User: The target is a T9SS type A sorting domain-containing protein from Aquiflexum lacus, possibly just one domain of it.

Target sequence: REITMYRELPPGEILIYPNPGREESNILVQLSGPGKVEIRIFDATGRLVYEEKEKQEGSFVRNLDLRGLSAGMYQVIVNSGNEVMTGRLVKEE

Starting minibinder, 77 residues: NEKREYIERRLREVREVVEEGWKLIKFRIEEDDVVAAVLFLKKGNRLLIVEIEFPPLDEESREILEEVLEEIKEEQQ

Predicted structure:
């Protein structure tokens, strides 16, 4: 079976793919405009397990290495100054 | 060869999207129940995700798929 599927990410949203992830995942970020971007990821107990800060001129993709994380749920928060975007990442074994 | 011709045919839509101005920034090849290529593309501030499912691929076809996707990615600069 041969299938091709397309999905465009709307402005002000993020997509986390694959989700659930095993060894890796990606955060796709559709900014509404340029800005300083902060990505923070918290585990289920609220501990910060990942943080980055970087200027971005527009939308971008960030690869995440999950190999050091316990299986479970994680909260992803992307703050661009003008907006806060959130998503849930599930890490599988 | 026939395997490369097949892969190129399946990826023709990707080359067309790139010709329309979309830039392939990253791809993944997933091998669970099916072989799938998942592509992340960007045009200006727009993000597009394309998933291409294949029938089972032998090792050579799988390698060709990766080679052609890398070529597309490199050609874009």
């Amino acid at each position: 079976r041969e299938i091709t599927m397309y999905r465009e990410l709307p402005p002000g949203e993020i997509l986390i793919y694959p989700n659930p992830g095993r060894e890796e995942s990606n955060i796709l970020v559709q900014l509404s405009g340029p800005g300083k971007v902060e990505i923070r990821i918290f585990d289920a107990t609220g501990r910060l397990v990942y943080e980055e800060k970087e200027k971005q001129e527009g939308s971008f993709v960030r690869n995440l290495d999950l190999r050091g994380l316990s299986a479970g749920m994680y909260q992803v928060i992307v703050n661009s100054g003008n907006e806060v975007m959130t998503g849930r990442l599930v890490k599988e074994e | 060869n026939e395997k490369r011709e097949y892969i190129e045919r399946r990826l023709r839509e990707v080359r067309e999207v790139v010709e329309e101005g979309w830039k392939l920034i990253k791809f993944r090849i997933e091998e669970d129940d099916v072989v799938a290529a998942v592509l992340f593309l960007k045009k200006g501030n727009r993000l597009l995700i394309v998933e291409i499912e294949f029938p089972p691929l032998d090792e050579e076809s799988r390698e060709i798929l990766e080679e052609v996707l890398e070529e597309i990615k490199e050609e874009q600069q």

Where is the site?

Advisor: It lies mostly on target strands, including I3 through E8, Y17, E24, N26, L28 and V61, plus loop residues such as E2, L9 and S59. All structures and outcomes here are computed, and none is measured.

User: Each round alters the best binder so far, the template. Would Y6A with F40W disrupt binding?

Advisor: Yes, predicted binding weakens. Alanine in the first helix loses the tyrosine's hydrogen bond to target E2. In the second strand, bulkier tryptophan still meets target Y17, N26 and L28 but misses V61. Either loss could matter, and the template stays.

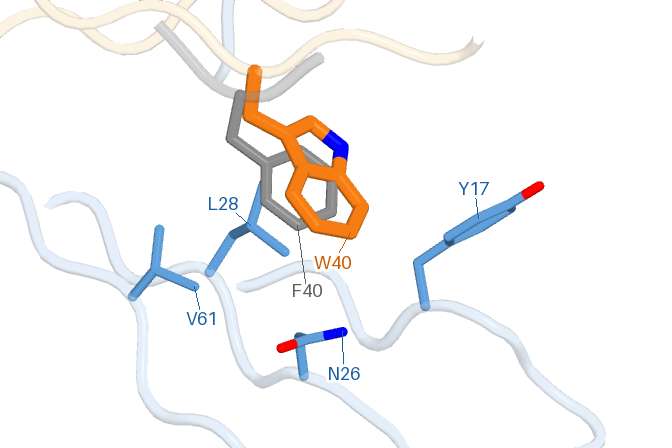
Binder F40W beside target Y17, N26, L28 and V61, with the old side chain gray, the new one orange and target residues blue. Dashes in these pictures mark polar contacts in a single prediction; the text follows the consensus of the predictions, so the two can differ.

User: Does K26R with F40M strengthen the hold?

Advisor: Yes, predicted binding strengthens. In the first strand, lysine only rested against target N26. Arginine hydrogen-bonds to it, forms a salt bridge with target E24 and reaches N63. Methionine makes fewer contacts than phenylalanine, so arginine is the likelier contributor. Both enter the template.

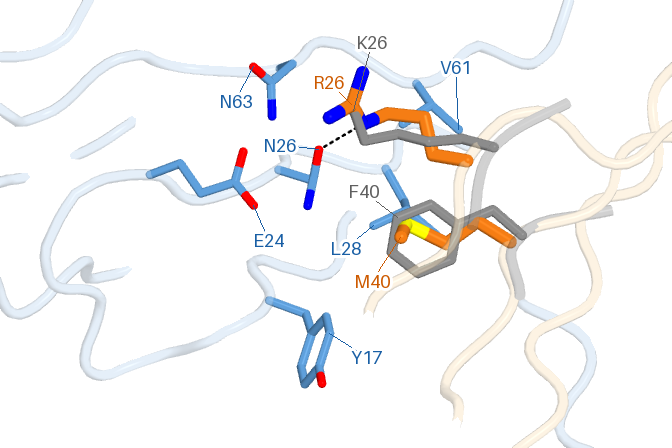
Binder F40M and K26R with target Y17, E24, N26, L28, V61 and N63.

User: Tell me whether I25R with L47N affects binding.

Advisor: It seems to: predicted binding weakens sharply, and no reliable bound structure emerges. Binder I25 lay against target V61, while L47, in the third strand, nestled among target L9, L28, V29 and S59. Polar replacements probably suit these largely greasy surroundings poorly.

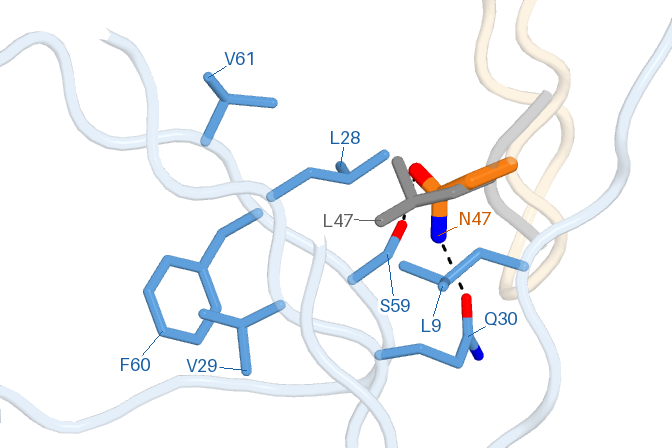
Binder L47N among target L9, L28, V29, S59 and their neighbors.

User: What would you anticipate from R26D with E51A?

Advisor: A large predicted decline. Aspartate puts negative charge near target E24, plausibly turning attraction into repulsion, and binder R28 loses its salt bridge there too. Alanine preserves position 51's backbone hydrogen bond to target M5.

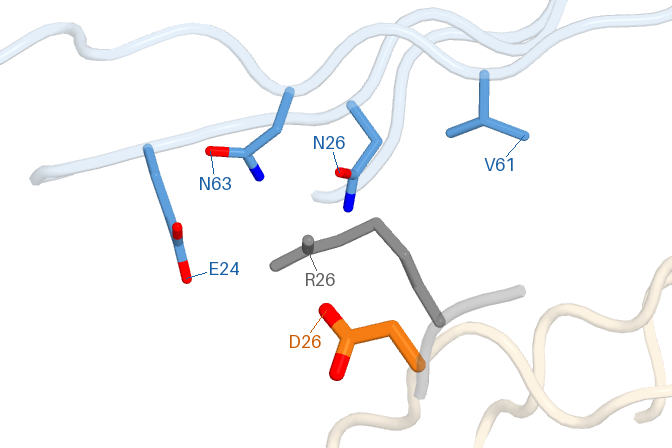
Binder R26D near target E24, N26, V61 and N63.

User: Assume I52G and E53F are introduced. Is binding predicted to drop?

Advisor: Yes, steeply, though the contacts don't explain it. Phenylalanine keeps the backbone bond to target I3 and adds contact with M5, while binder I52 only grazed the target. Flexible glycine may destabilize the third strand.

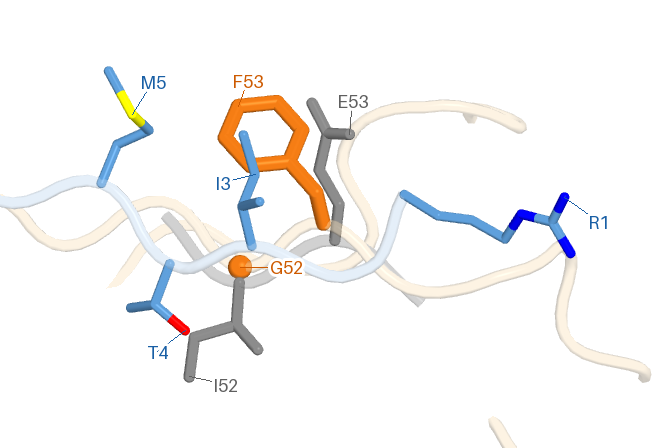
Binder E53F and I52G beside target R1, I3, T4 and M5.

User: Would V17Y, L47T and E53M disrupt binding?

Advisor: Yes, severely in the prediction. Threonine keeps the backbone bond to target L9 and hydrogen-bonds to S59, but of leucine's packing only target L28 remains, suggesting it is too small. Tyrosine leans more fully on target Y6, and methionine preserves the contacts with target I3. Binder R26 also loses its salt bridge.

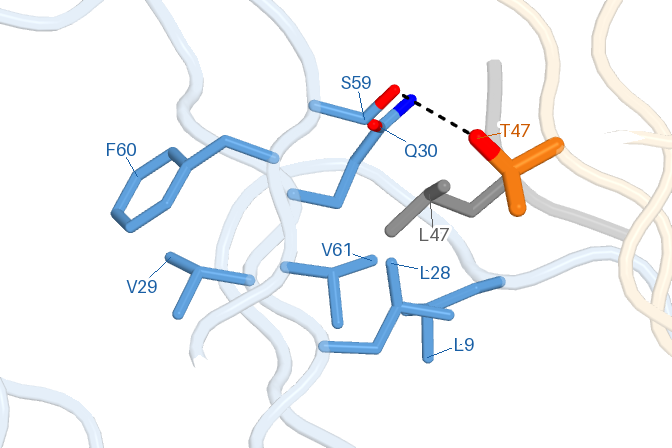
Binder L47T among target L9, L28, V29, S59 and their neighbors.

User: Do E13P, L24I and R28M strengthen the hold?

Advisor: Yes, predicted binding strengthens. Proline in the first helix trades a hydrogen bond to target Y6 for contact with T4, and binder R10 gains hydrogen bonds to target I3 and T4. Methionine gives up the salt bridge to target E24 but stays against P18. Position 24 of the binder has no lasting contact either way. The credit can't be divided, and all three carry forward.

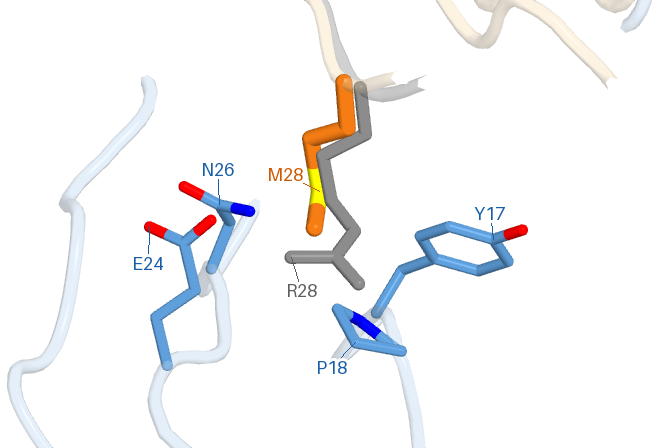
Binder R28M near target Y17, P18, E24 and N26.

User: Tell me whether V35T with M40F affects binding.

Advisor: It seems to: predicted binding improves. The restored phenylalanine covers target Y17, N26 and L28, as methionine does in this template, and also reaches V61. Position 35 makes no lasting contact, so the ring's fit is the likelier cause. Both join the template.

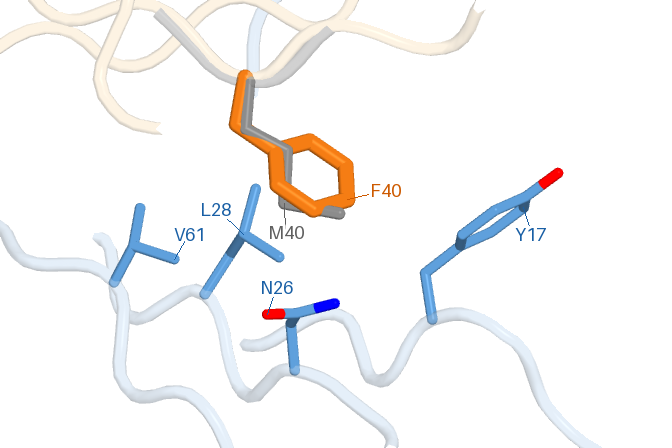
Binder M40F against target Y17, N26, L28 and V61.

User: What would you anticipate from I25L with S61G?

Advisor: A predicted decline. Leucine still touches target V61, and binder position 61, in the second helix, has no stable contact before or after. Elsewhere, binder Y6 lets go of target E2. The cause is unclear, though glycine can loosen a helix and leucine favors strands less than isoleucine does.

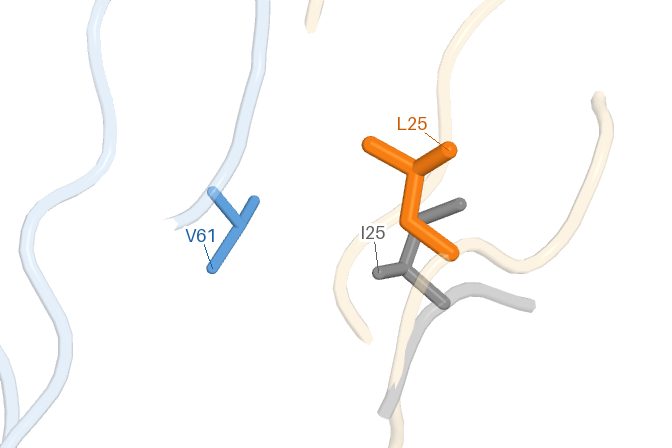
Binder I25L beside target V61.

User: Assume P13D, F40L and K42Y are introduced. Is binding predicted to drop?

Advisor: Yes, considerably. Leucine fails to reach target Y17 and V61, and tyrosine loses the lysine's hydrogen bond to the target S59 backbone. Aspartate swaps contact with target T4 for a hydrogen bond to target Y6, while binder R10 loses its salt bridge to E2. Several losses may add up.

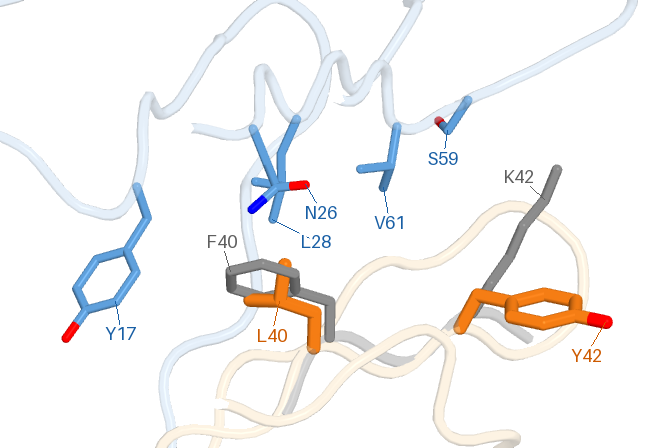
Binder F40L and K42Y with target Y17, N26, L28, S59 and V61.

User: Would N45D with V50L disrupt binding?

Advisor: No, predicted binding looks undisturbed. Loop position 45 bonds to target Q30 and S59 through its backbone, which aspartate can do equally well. Leucine sits against target Y6 as valine did. With no clear gain, the template stays.

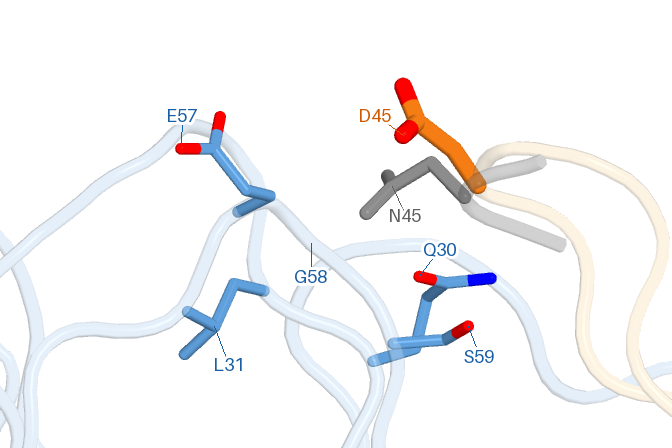
Binder N45D near target Q30, L31, E57, G58 and S59.

User: Do P13I, V38M and E51F strengthen the hold?

Advisor: No, predicted binding gets weaker. Isoleucine only brushes target T4, where proline sat closely, and binder R10 loses its salt bridge to target E2. Methionine and phenylalanine keep their predecessors' contacts with target Y17 and M5 respectively, so the added bulk finds no new partners.

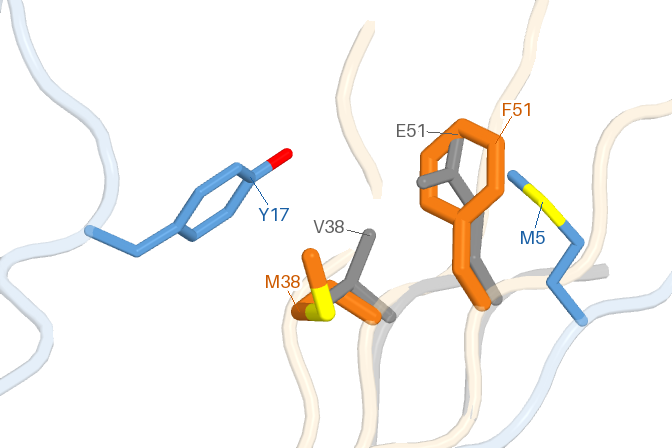
Binder E51F and V38M with target M5 and Y17.

User: Tell me whether R46P with L47N affects binding.

Advisor: It seems to: predicted binding falls heavily, with no dependable bound arrangement. Proline removes the arginine that paired with target E8 and may distort the strand. Asparagine again replaces the leucine lying against target L9 and L28. Both designs carrying L47N fare this way, though neither isolates it.

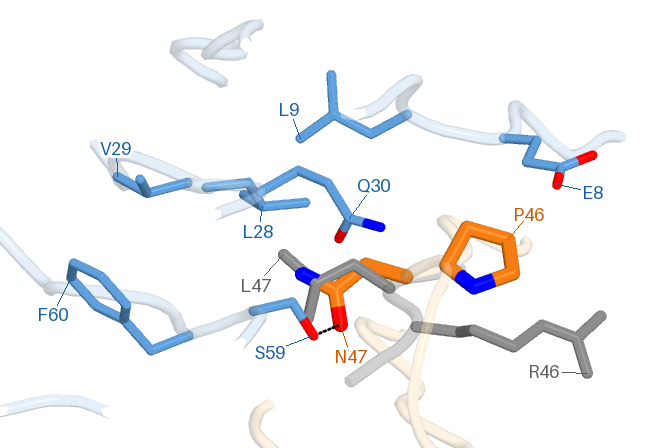
Binder L47N and R46P near target E8, L9, L28, S59 and their neighbors.

User: What would you anticipate from N45H with I49D?

Advisor: A large predicted decline. Histidine preserves the loop's backbone bonds to target Q30 and S59. Aspartate keeps the third strand's backbone bond to target R7 and even gains a salt bridge with it, but abandons target L15 and L28. The charge pair apparently can't replace that hydrophobic packing.

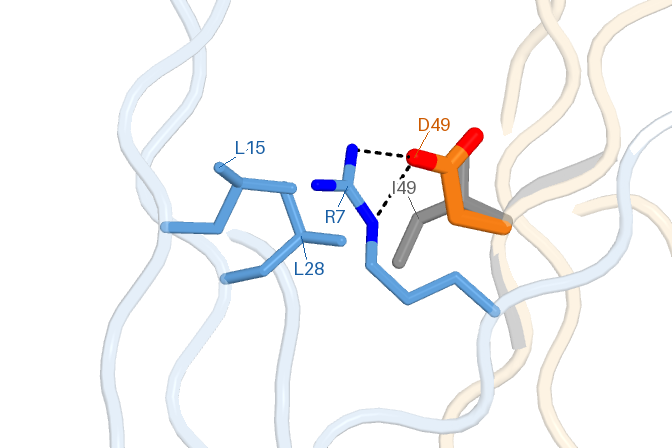
Binder I49D beside target R7, L15 and L28.

User: Assume R26D and M28S are introduced. Is binding predicted to drop?

Advisor: Yes, a long way. Aspartate forfeits arginine's links to target E24 and N63 and scarcely reaches N26. Serine only skims target Y17, where methionine covered both Y17 and P18. Binder F40 and L47 lose contacts too, suggesting that the shorter side chains loosen the surrounding interface.

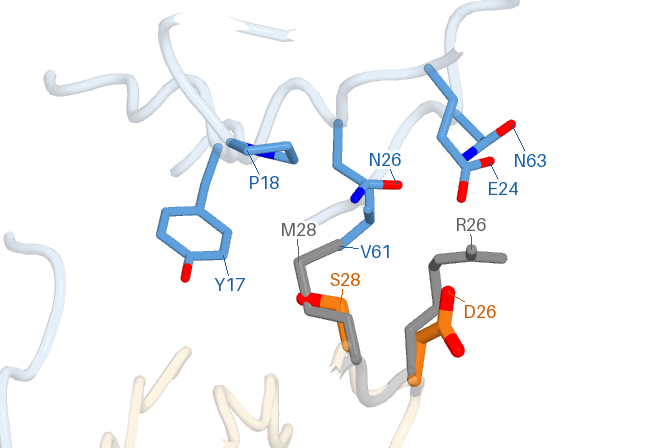
Binder R26D and M28S with target Y17, P18, E24, N26, V61 and N63.

User: Would Y6F with E30D disrupt binding?

Advisor: No, predicted binding stays about level. In the first strand, shorter aspartate keeps the hydrogen bond to target Y17 but not the packing. Phenylalanine loses touch with target E2, as does binder R10, so those contacts look dispensable here. The template stays.

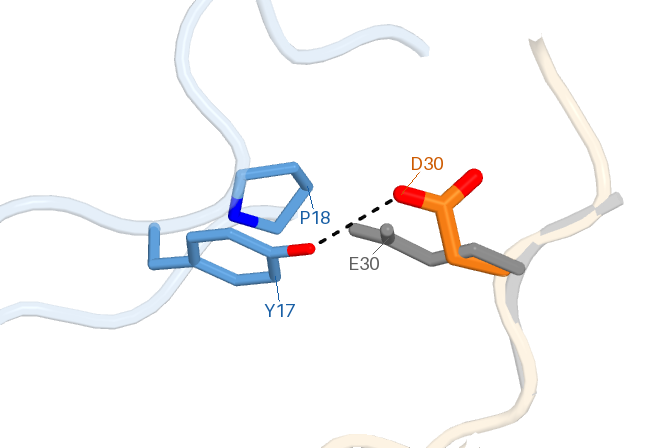
Binder E30D near target Y17 and P18.

User: Which design is best overall?

Advisor: The template from round 8, predicted to bind far better than the start, with a confidently modelled interface. It carries E13P, L24I, K26R, R28M and V35T, with phenylalanine back at 40.

Its sequence: NEKREYIERRLRPVREVVEEGWKIIRFMIEEDDVTAAVLFLKKGNRLLIVEIEFPPLDEESREILEEVLEEIKEEQQ

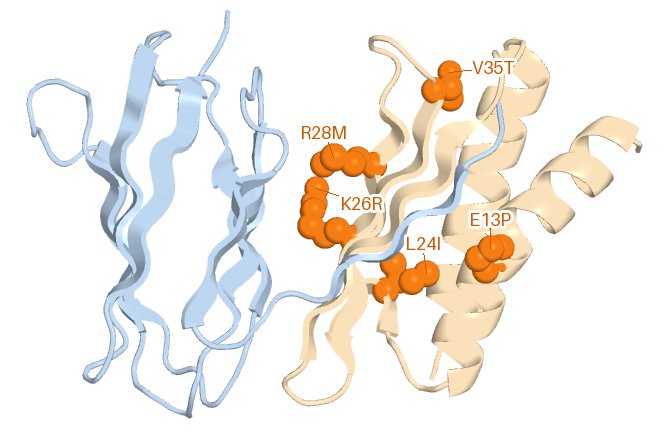
The whole final complex, with the target pale blue, the binder pale orange and side chains that differ from the start as orange spheres.

User: What does this target want from a binder?

Advisor: The predictions favor a strand whose backbone pairs with target I3, M5, R7 and L9, through binder positions 53, 51, 49 and 47. Hydrophobic binder side chains around target L28 appear central: leucine at 47, isoleucine at 49 and phenylalanine at 40, which also spans target Y17 and V61. The best design adds binder I25 against target V61, R26 pairing with target E24, M28 over target Y17 and P18, and P13 against target T4. Binder positions 6, 30, 45 and 50 tolerate the conservative changes tried.

The predictions disfavor polar or charged residues at binder 47 and 49, negative charge facing target E24, and probably glycine or proline within the pairing strand. Because the substitutions come in groups, these preferences for single positions remain inferences.